# Mutations in a minibinder against actin-depolymerizing factor 1

Our target is isoform a of nematode actin-depolymerizing factor 1.

Here is its sequence: MSSGVMVDPDVQTSFQKLSEGRKEYRYIIFKIDENKVIVEAAVTQDQLGITGDDYDDSSKAAFDKFVEDVKSRTDNLTDCRYAVFDFKFTCSRVGAGTSKMDKIIFLQICPDGASIKKKMVYASSAAAIKTSLGTGKILQFQVSDESEMSHKELLNKLGEKYGDH

And here is our starting minibinder: QGPDEMTDRELERFLAIRWRLYRKQGSMVALYYAFQAFKESRDKARVRRIMRRAGLDDALRLIEKLYVEDQREERQERRRRLGLPPR

The two are predicted to dock like this:
């Protein structure tokens, strides 16, 4: 059963600007404030100020800035957040060569340094936000520390799912 | 079904199962439901008695700590809405 948390309509609206059309946002950070999931930040590729054409290099730079933003907002990972990130990478497939892929990931960020109450509230509310986002095709990751939020770690997991077999 | 509509035996089983899921599997959702049963109960003395009798003393200790924190946060939030200093 969910926590009964409310979800602000801006959550879905902002996610559409990340997931559809011109994909205006590169990532969005959500938080729970007074039993309501709200948009805390929605960040465009332009706001990141990243140059470069390589999916892996540009994706790493963007993701590293996202992690810095989360650390700043959570007082160095002593609080919880949700986030979505448009993860851009390449896969090699036999017979098809190299493919550029965009996959939206959903992060449940519940660091070991966060209070037990925060961790249980975010864990129990995750279904509500995912339903609001319509995330049937989105990959969810639960992360407990900064090492689980590394570009390399997530790239490996995405490569395993979508890459060569 | 809330905690006040459960028999003592049903509530004991509910709490024991959630505590085991939390302890053995790290289920934060299970912990949340055990906490909510305590928070929502109109008769917390009954819940304490059930938990102590069932050997759930560690669960009760954690849940009461979480409840104190939860009540302090609700008081602070109400004071912010009224423009009062924190307490």
């Amino acid at each position: 059963m969910s926590s009964g948390v409310m979800v602000d309509p801006d959550v879905q609206t902002s996610f559409q600007k990340l997931s559809e059309g011109r994909k205006e946002y590169r990532y969005i950070i959500f938080k729970i404030d007074e039993n309501k999931v709200i948009v805390e930040a929605a960040v465009t590729q332009d706001q990141l100020g990243i140059t470069g054409d390589d999916y892996d290099d540009s994706s790493k730079a963007a993701f590293d800035k996202f992690v810095e933003d989360v650390k700043s907002r959570t007082d160095n990972l002593t609080d919880c957040r949700y986030a979505v990130f448009d993860f851009k990478f390449t896969c090699s497939r036999v017979g098809a060569g190299t493919s550029k892929m965009d996959k939206i990931i959903f992060l449940q960020i519940c660091p070991d340094g966060a209070s037990i109450k925060k961790k249980m509230v975010y864990a129990s509310s995750a279904a509500a936000i995912k339903t609001s986002l319509g995330t049937g095709k989105i990959l969810q990751f639960q992360v407990s520390d900064e090492s689980e939020m590394s570009h390399k770690e997530l790239l490996n997991k995405l490569g395993e799912k979508y890459g060569d077999h | 079904q809330g905690p006040d509509e459960m028999t003592d035996r049903e509530l004991e089983r509910f709490l024991a199962i959630r505590w085991r899921l939390y302890r053995k599997q790290g289920s934060m959702v299970a912990l949340y439901y055990a906490f909510q049963a305590f928070k929502e109960s109109r008769d917390k003395a009954r819940v304490r008695r059930i938990m102590r009798r069932a050997g759930l003393d560690d669960a009760l200790r954690l849940i009461e700590k979480l409840y104190v924190e939860d009540q302090r946060e609700e008081r602070q939030e109400r004071r912010r809405r009224l423009g009062l200093p924190p307490r």

Nothing here has been measured at the bench: the structures and the effects on binding are all computed predictions.

## Step 1: F35I+L62V+E77N

We begin with F35I+L62V+E77N: predicted binding deteriorates sharply versus the running best, which for now is the starting design.

Before the change, the binder's Phe35, on helix 2, rests against the target's Met120. On binder helix 4, Leu62 grazes target Ile116, and Glu77 lies against the similarly charged target Glu34. Afterwards, the variant cannot be placed reliably on the target. Losing the aromatic ring beside Met120 may matter, but with three mutations at once we cannot assign the blame. We keep the starting design.

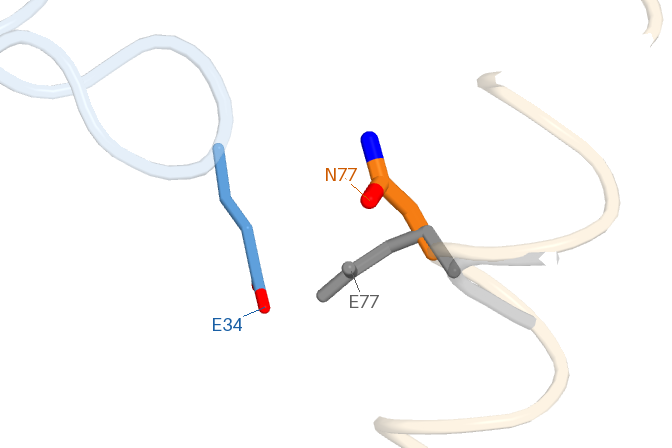
E77N beside target Glu34, with the variant laid onto the earlier design's pose, the old side chain in gray, the new one in orange and the target in blue. Dashes in these pictures mark polar contacts in a single prediction; a bond that most other predictions lack is treated as absent in the text.

## Step 2: M28F

Against this target, the M28F variant is predicted to be a better binder than the running best.

Met28, on binder helix 2, touches Lys119 and Met120 of a target helix. Phenylalanine keeps both contacts and also reaches target Ile116, although that contact does not persist in later models. A broad, rigid ring plausibly covers the methionine and the hydrocarbon stem of the lysine better than a flexible chain does. We carry M28F forward.

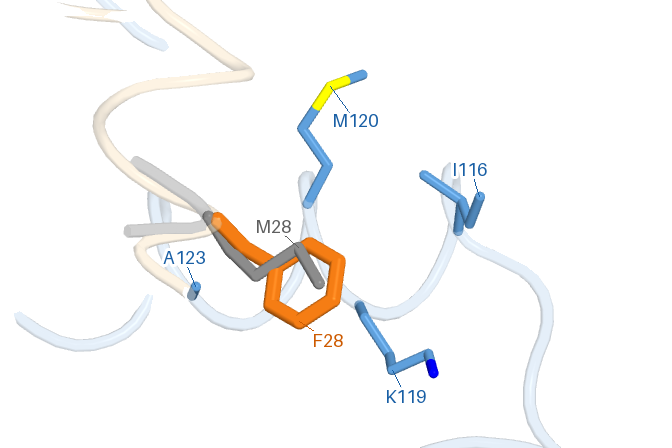
M28F with target Ile116, Lys119, Met120 and Ala123.

## Step 3: Q1S

The Q1S form of the binder is expected to grip the target about as tightly as the running best.

We are in the loop at the binder's very beginning, where neither glutamine nor serine makes lasting contact with the target. Exchanging one polar side chain for another here probably leaves the interface alone, and we stay with Gln1.

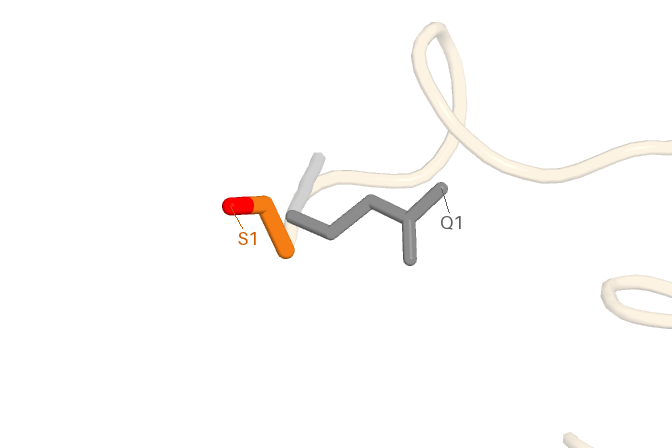
Q1S, with no target residue near enough to be drawn.

## Step 4: P3V+Y32H+E77Y

Now P3V+Y32H+E77Y: computed binding improves over the running best.

Binder position 3 is in a loop and has no sustained contact either way. On helix 2, His32 nestles against target Ser3, Met120 and Ser124, just as Tyr32 does. On helix 4, Glu77 holds a negative charge close to target Glu34, whereas Tyr77 offers that residue a neutral ring to lean on. Relief of repulsion is an attractive explanation, though this step does not isolate it. All three mutations go forward together.

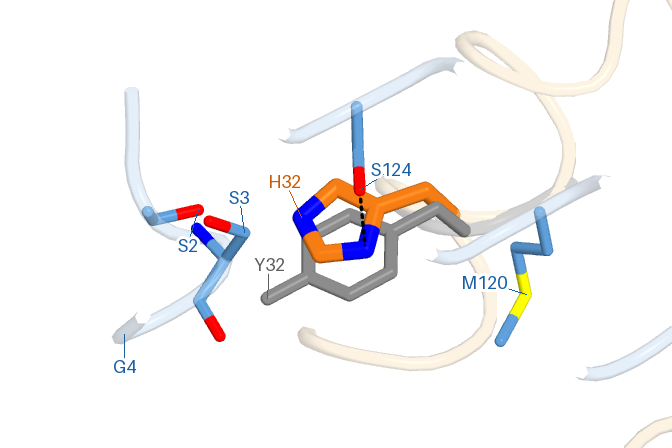
Y32H with target Ser2, Ser3, Gly4, Met120 and Ser124.

## Step 5: E69D

The E69D variant is modelled as a worse binder than the running best.

Glu69, on binder helix 4, only brushes target Lys117, and so does the aspartate. The shorter side chain might hold its negative charge less favorably, but the contacts do not explain the loss. We keep Glu69.

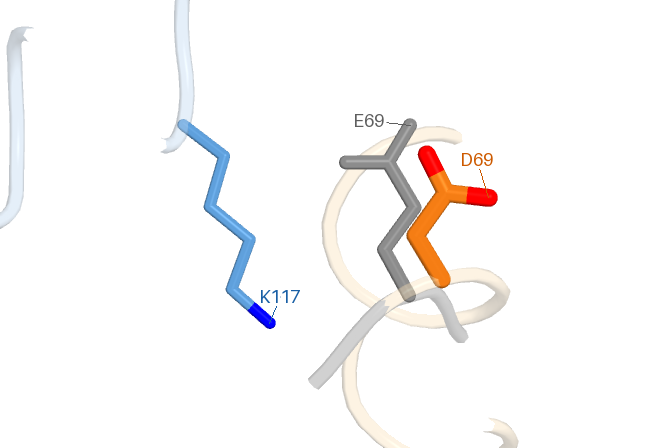
E69D near target Lys117.

## Step 6: L31S

The L31S form is predicted to grip the target far less tightly than the running best.

Leu31 is one of several residues on binder helix 2 that surround target Met120. Serine still touches that methionine, but it is small and polar, with much less greasy surface to offer. Next door, the binder's His32 also loses its contact with target Ser3. We can infer that leucine both helps bury the methionine and supports its neighbor's position. Leu31 stays.

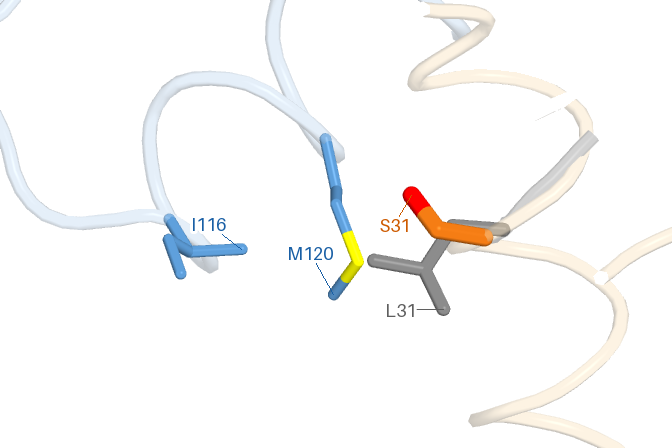
L31S with target Ile116 and Met120.

## Step 7: F28L+H32Y+Y33Q

Next, F28L+H32Y+Y33Q: modelled binding deteriorates versus the running best.

All three sit on binder helix 2. Leu28 keeps the phenylalanine's contacts with target Lys119 and Met120 and adds Ala123. Tyr32 keeps the histidine's partners, adds target Val121 and forms a hydrogen bond to the backbone of target Ser3. But where Tyr33 lies against target Met1, Gln33 hardly reaches it.

Notice that new contacts do not guarantee a better prediction. Giving up the ring at 28 or 33 may outweigh them, or histidine may simply suit position 32 better. We cannot separate these possibilities, and we keep none of the three.

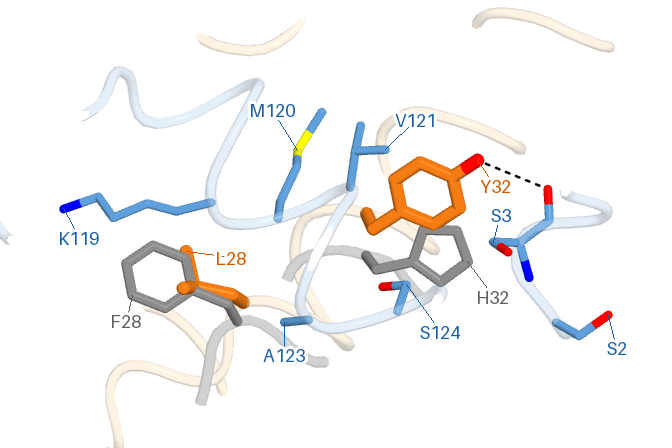
H32Y and F28L with target Ser2, Ser3, Lys119, Met120, Val121, Ala123 and Ser124.

## Step 8: L66Y

For this target, the L66Y variant is predicted to be a far worse binder than the running best.

Leu66, on binder helix 4, fits against target Lys117 and Met120. With tyrosine there, no trustworthy bound arrangement emerges. One reading is that the space suits a compact hydrocarbon side chain and cannot take a long ring tipped with a hydroxyl. We retain Leu66.

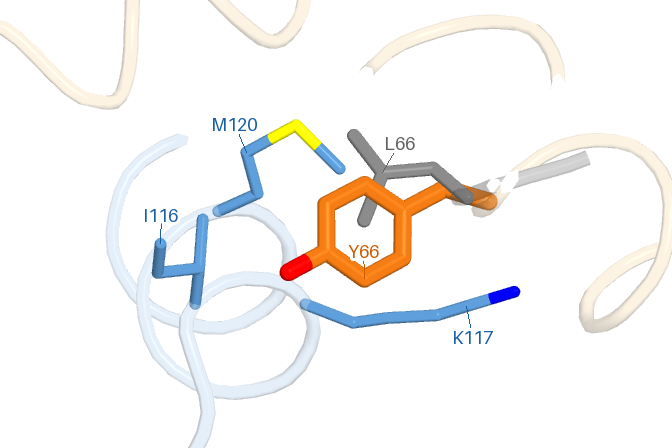
L66Y with target Ile116, Lys117 and Met120.

## Step 9: D70E

The D70E form is expected to hold the target less tightly than the running best.

Asp70, on binder helix 4, both presses against target Lys117 and forms a salt bridge with it. Glutamate preserves the bridge but loses the close packing. So charge alone seems insufficient: the extra methylene probably adds flexibility and loosens the fit. Asp70 stays.

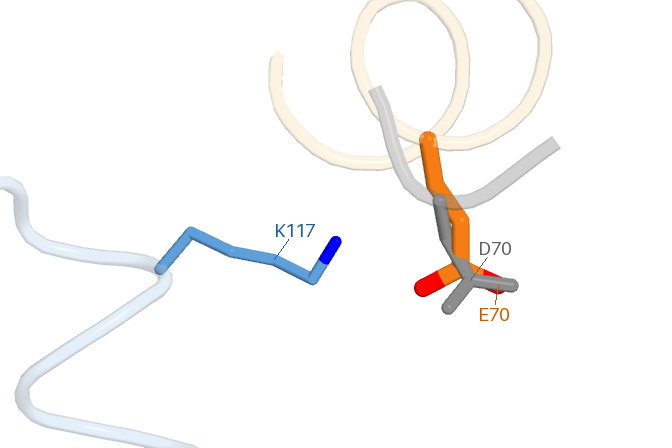
D70E beside target Lys117.

## Step 10: F28Q+L62F+R80M

With F28Q+L62F+R80M, computed binding falls far below that of the running best.

Beforehand, the binder's Phe28 covers target Lys119 and Met120. On helix 4, Leu62 skims target Ile116, and Arg80 forms a salt bridge with target Glu34. The variant has no dependable placement, so we can only reason from chemistry. It makes a hydrophobic contact polar, adds bulk at 62 and removes a positive charge, and any of these could hurt. We keep none of them.

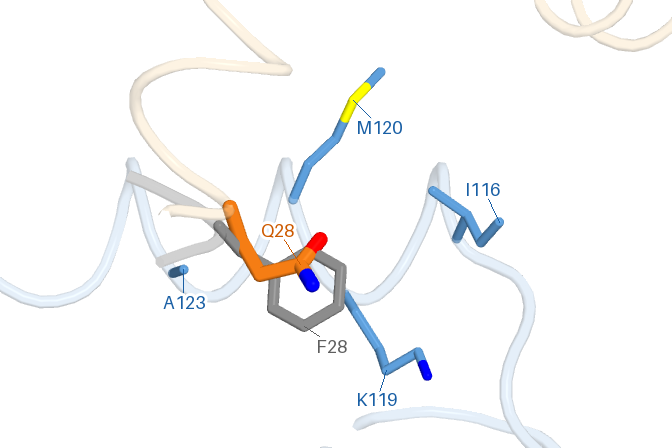
F28Q with target Ile116, Lys119, Met120 and Ala123.

## Step 11: D70Y

The D70Y variant is modelled as a much poorer binder than the running best.

Where the binder's Asp70 supplies both packing and a salt bridge to target Lys117, tyrosine finds no stable target contact. Compare this with glutamate, which keeps the bridge and costs less. Together they suggest that position 70 needs a negative charge, preferably on a short side chain. We again keep Asp70.

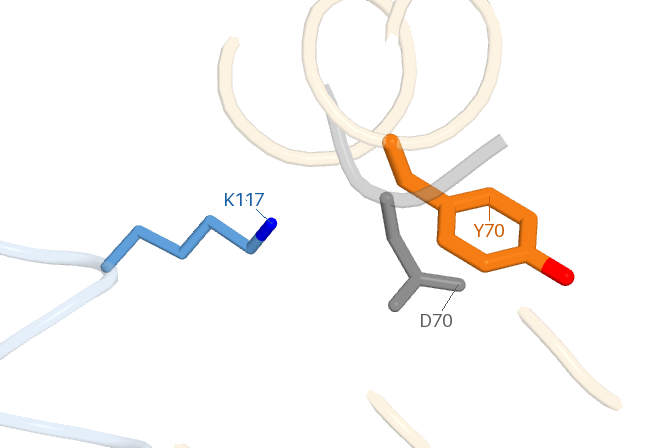
D70Y with target Lys117.

## Step 12: F28H+E73K+R80Q

The F28H+E73K+R80Q form is predicted to grip the target far more weakly than the running best.

The binder's His28 still meets target Lys119 and Met120, though with a more polar ring. On helix 4, two salt bridges disappear. Glu73 pairs with target Lys117, while Lys73 scarcely touches it and carries the same charge. Arg80 pairs with target Glu34, while Gln80 makes no lasting contact. Electrostatics is a likely culprit, but the ring change may contribute too. The running best is unchanged.

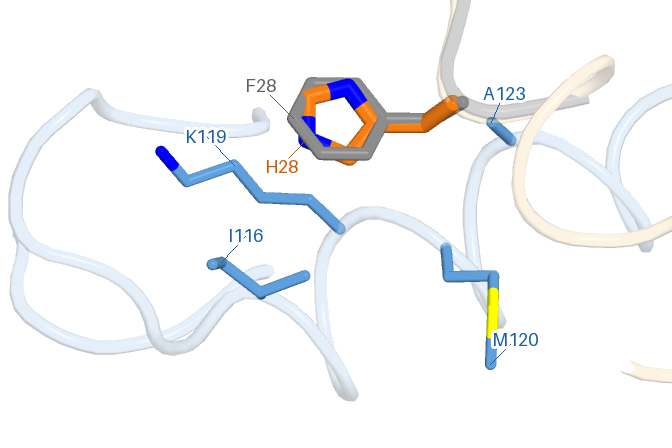
F28H with target Ile116, Lys119, Met120 and Ala123.

## Step 13: E73Q

Now E73Q: predicted binding weakens relative to the running best.

This is a clean comparison, because glutamine has nearly the shape of glutamate without the charge. The salt bridge from binder position 73 to target Lys117 becomes a hydrogen bond. Since the two residues still meet, we can infer that the charge itself matters. We keep Glu73.

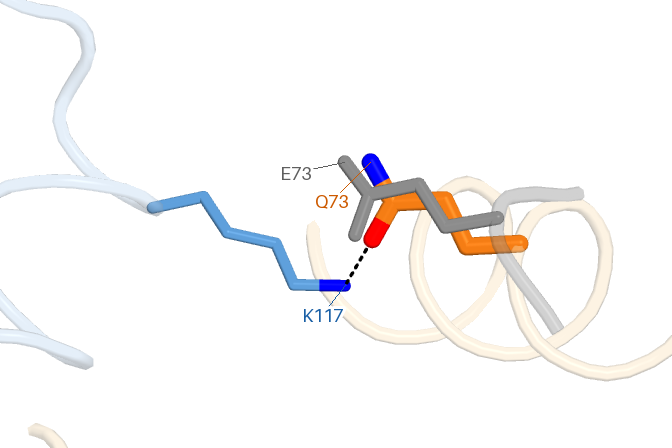
E73Q beside target Lys117.

## Step 14: Y77H

The Y77H variant is computed to be a better binder than the running best.

On binder helix 4, both tyrosine and histidine lie against target Glu34, so the contacts alone do not tell us why. The smaller ring may fit more comfortably, and histidine can take up a proton near an acid, but both ideas are conjecture. We carry His77 forward.

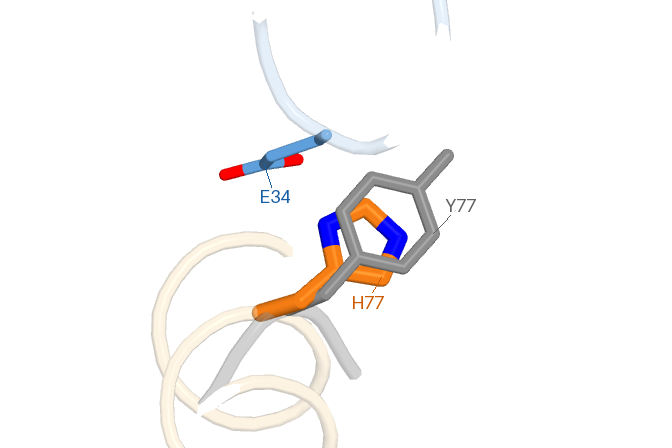
Y77H beside target Glu34.

## Step 15: Y22L+L66S+E73L

The Y22L+L66S+E73L form is expected to hold the target far less tightly than the running best.

Before the change, Tyr22 on binder helix 1 only grazes target Ile116. The binder's Leu66 sits against target Ile116, Lys117 and Met120, and its Glu73 pairs with that same lysine. The variant cannot be positioned with confidence. Our single mutations make positions 66 and 73 the natural suspects, without clearing position 22. We keep none of these changes.

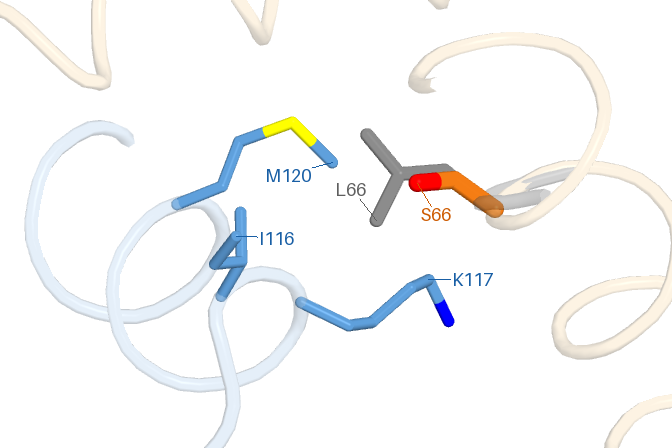
L66S with target Ile116, Lys117 and Met120, the variant laid onto the earlier design's pose.

## The overall best: P3V+M28F+Y32H+E77H

The best design in this series differs from the start by P3V+M28F+Y32H+E77H. It is predicted to bind far better than the start, and its interface is modelled with confidence.

Here is its sequence: QGVDEMTDRELERFLAIRWRLYRKQGSFVALHYAFQAFKESRDKARVRRIMRRAGLDDALRLIEKLYVEDQREERQHRRRRLGLPPR

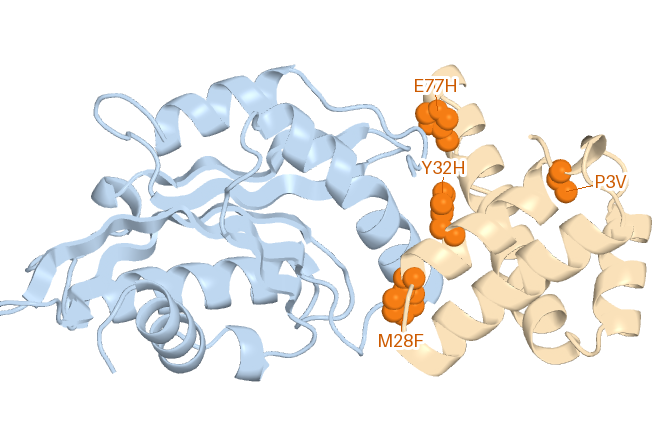
The whole final complex, with the target in pale blue, the binder in pale orange and the side chains that differ from the start as orange spheres.

## What this target wants from a binder

First, the predictions favor a hydrophobic cradle around target Met120, built from the binder's Phe28, Leu31, Phe35 and Leu66. Single mutations support phenylalanine over methionine at 28, leucine over serine at 31 and leucine over tyrosine at 66. Around this cradle, binder Val29 meets target Ala123, Leu62 meets target Ile116, Tyr33 meets target Met1, and His32 spans target Ser3, Met120 and Ser124. None of those four is varied alone, so their preferences are less certain.

Second, they favor negative charge around target Lys117: a short aspartate at binder position 70 and a glutamate at 73. Glutamate is also preferred to aspartate at 69, despite its marginal contact.

Third, beside target Glu34, they favor histidine at binder position 77. The binder's Arg80 adds a salt bridge there, although it is only ever replaced alongside other residues.

So the predictions steer us away from small polar side chains in the cradle, extra bulk at 66, lengthening or removing the acid at 70, neutralizing the one at 73 and, probably, placing an acid opposite target Glu34.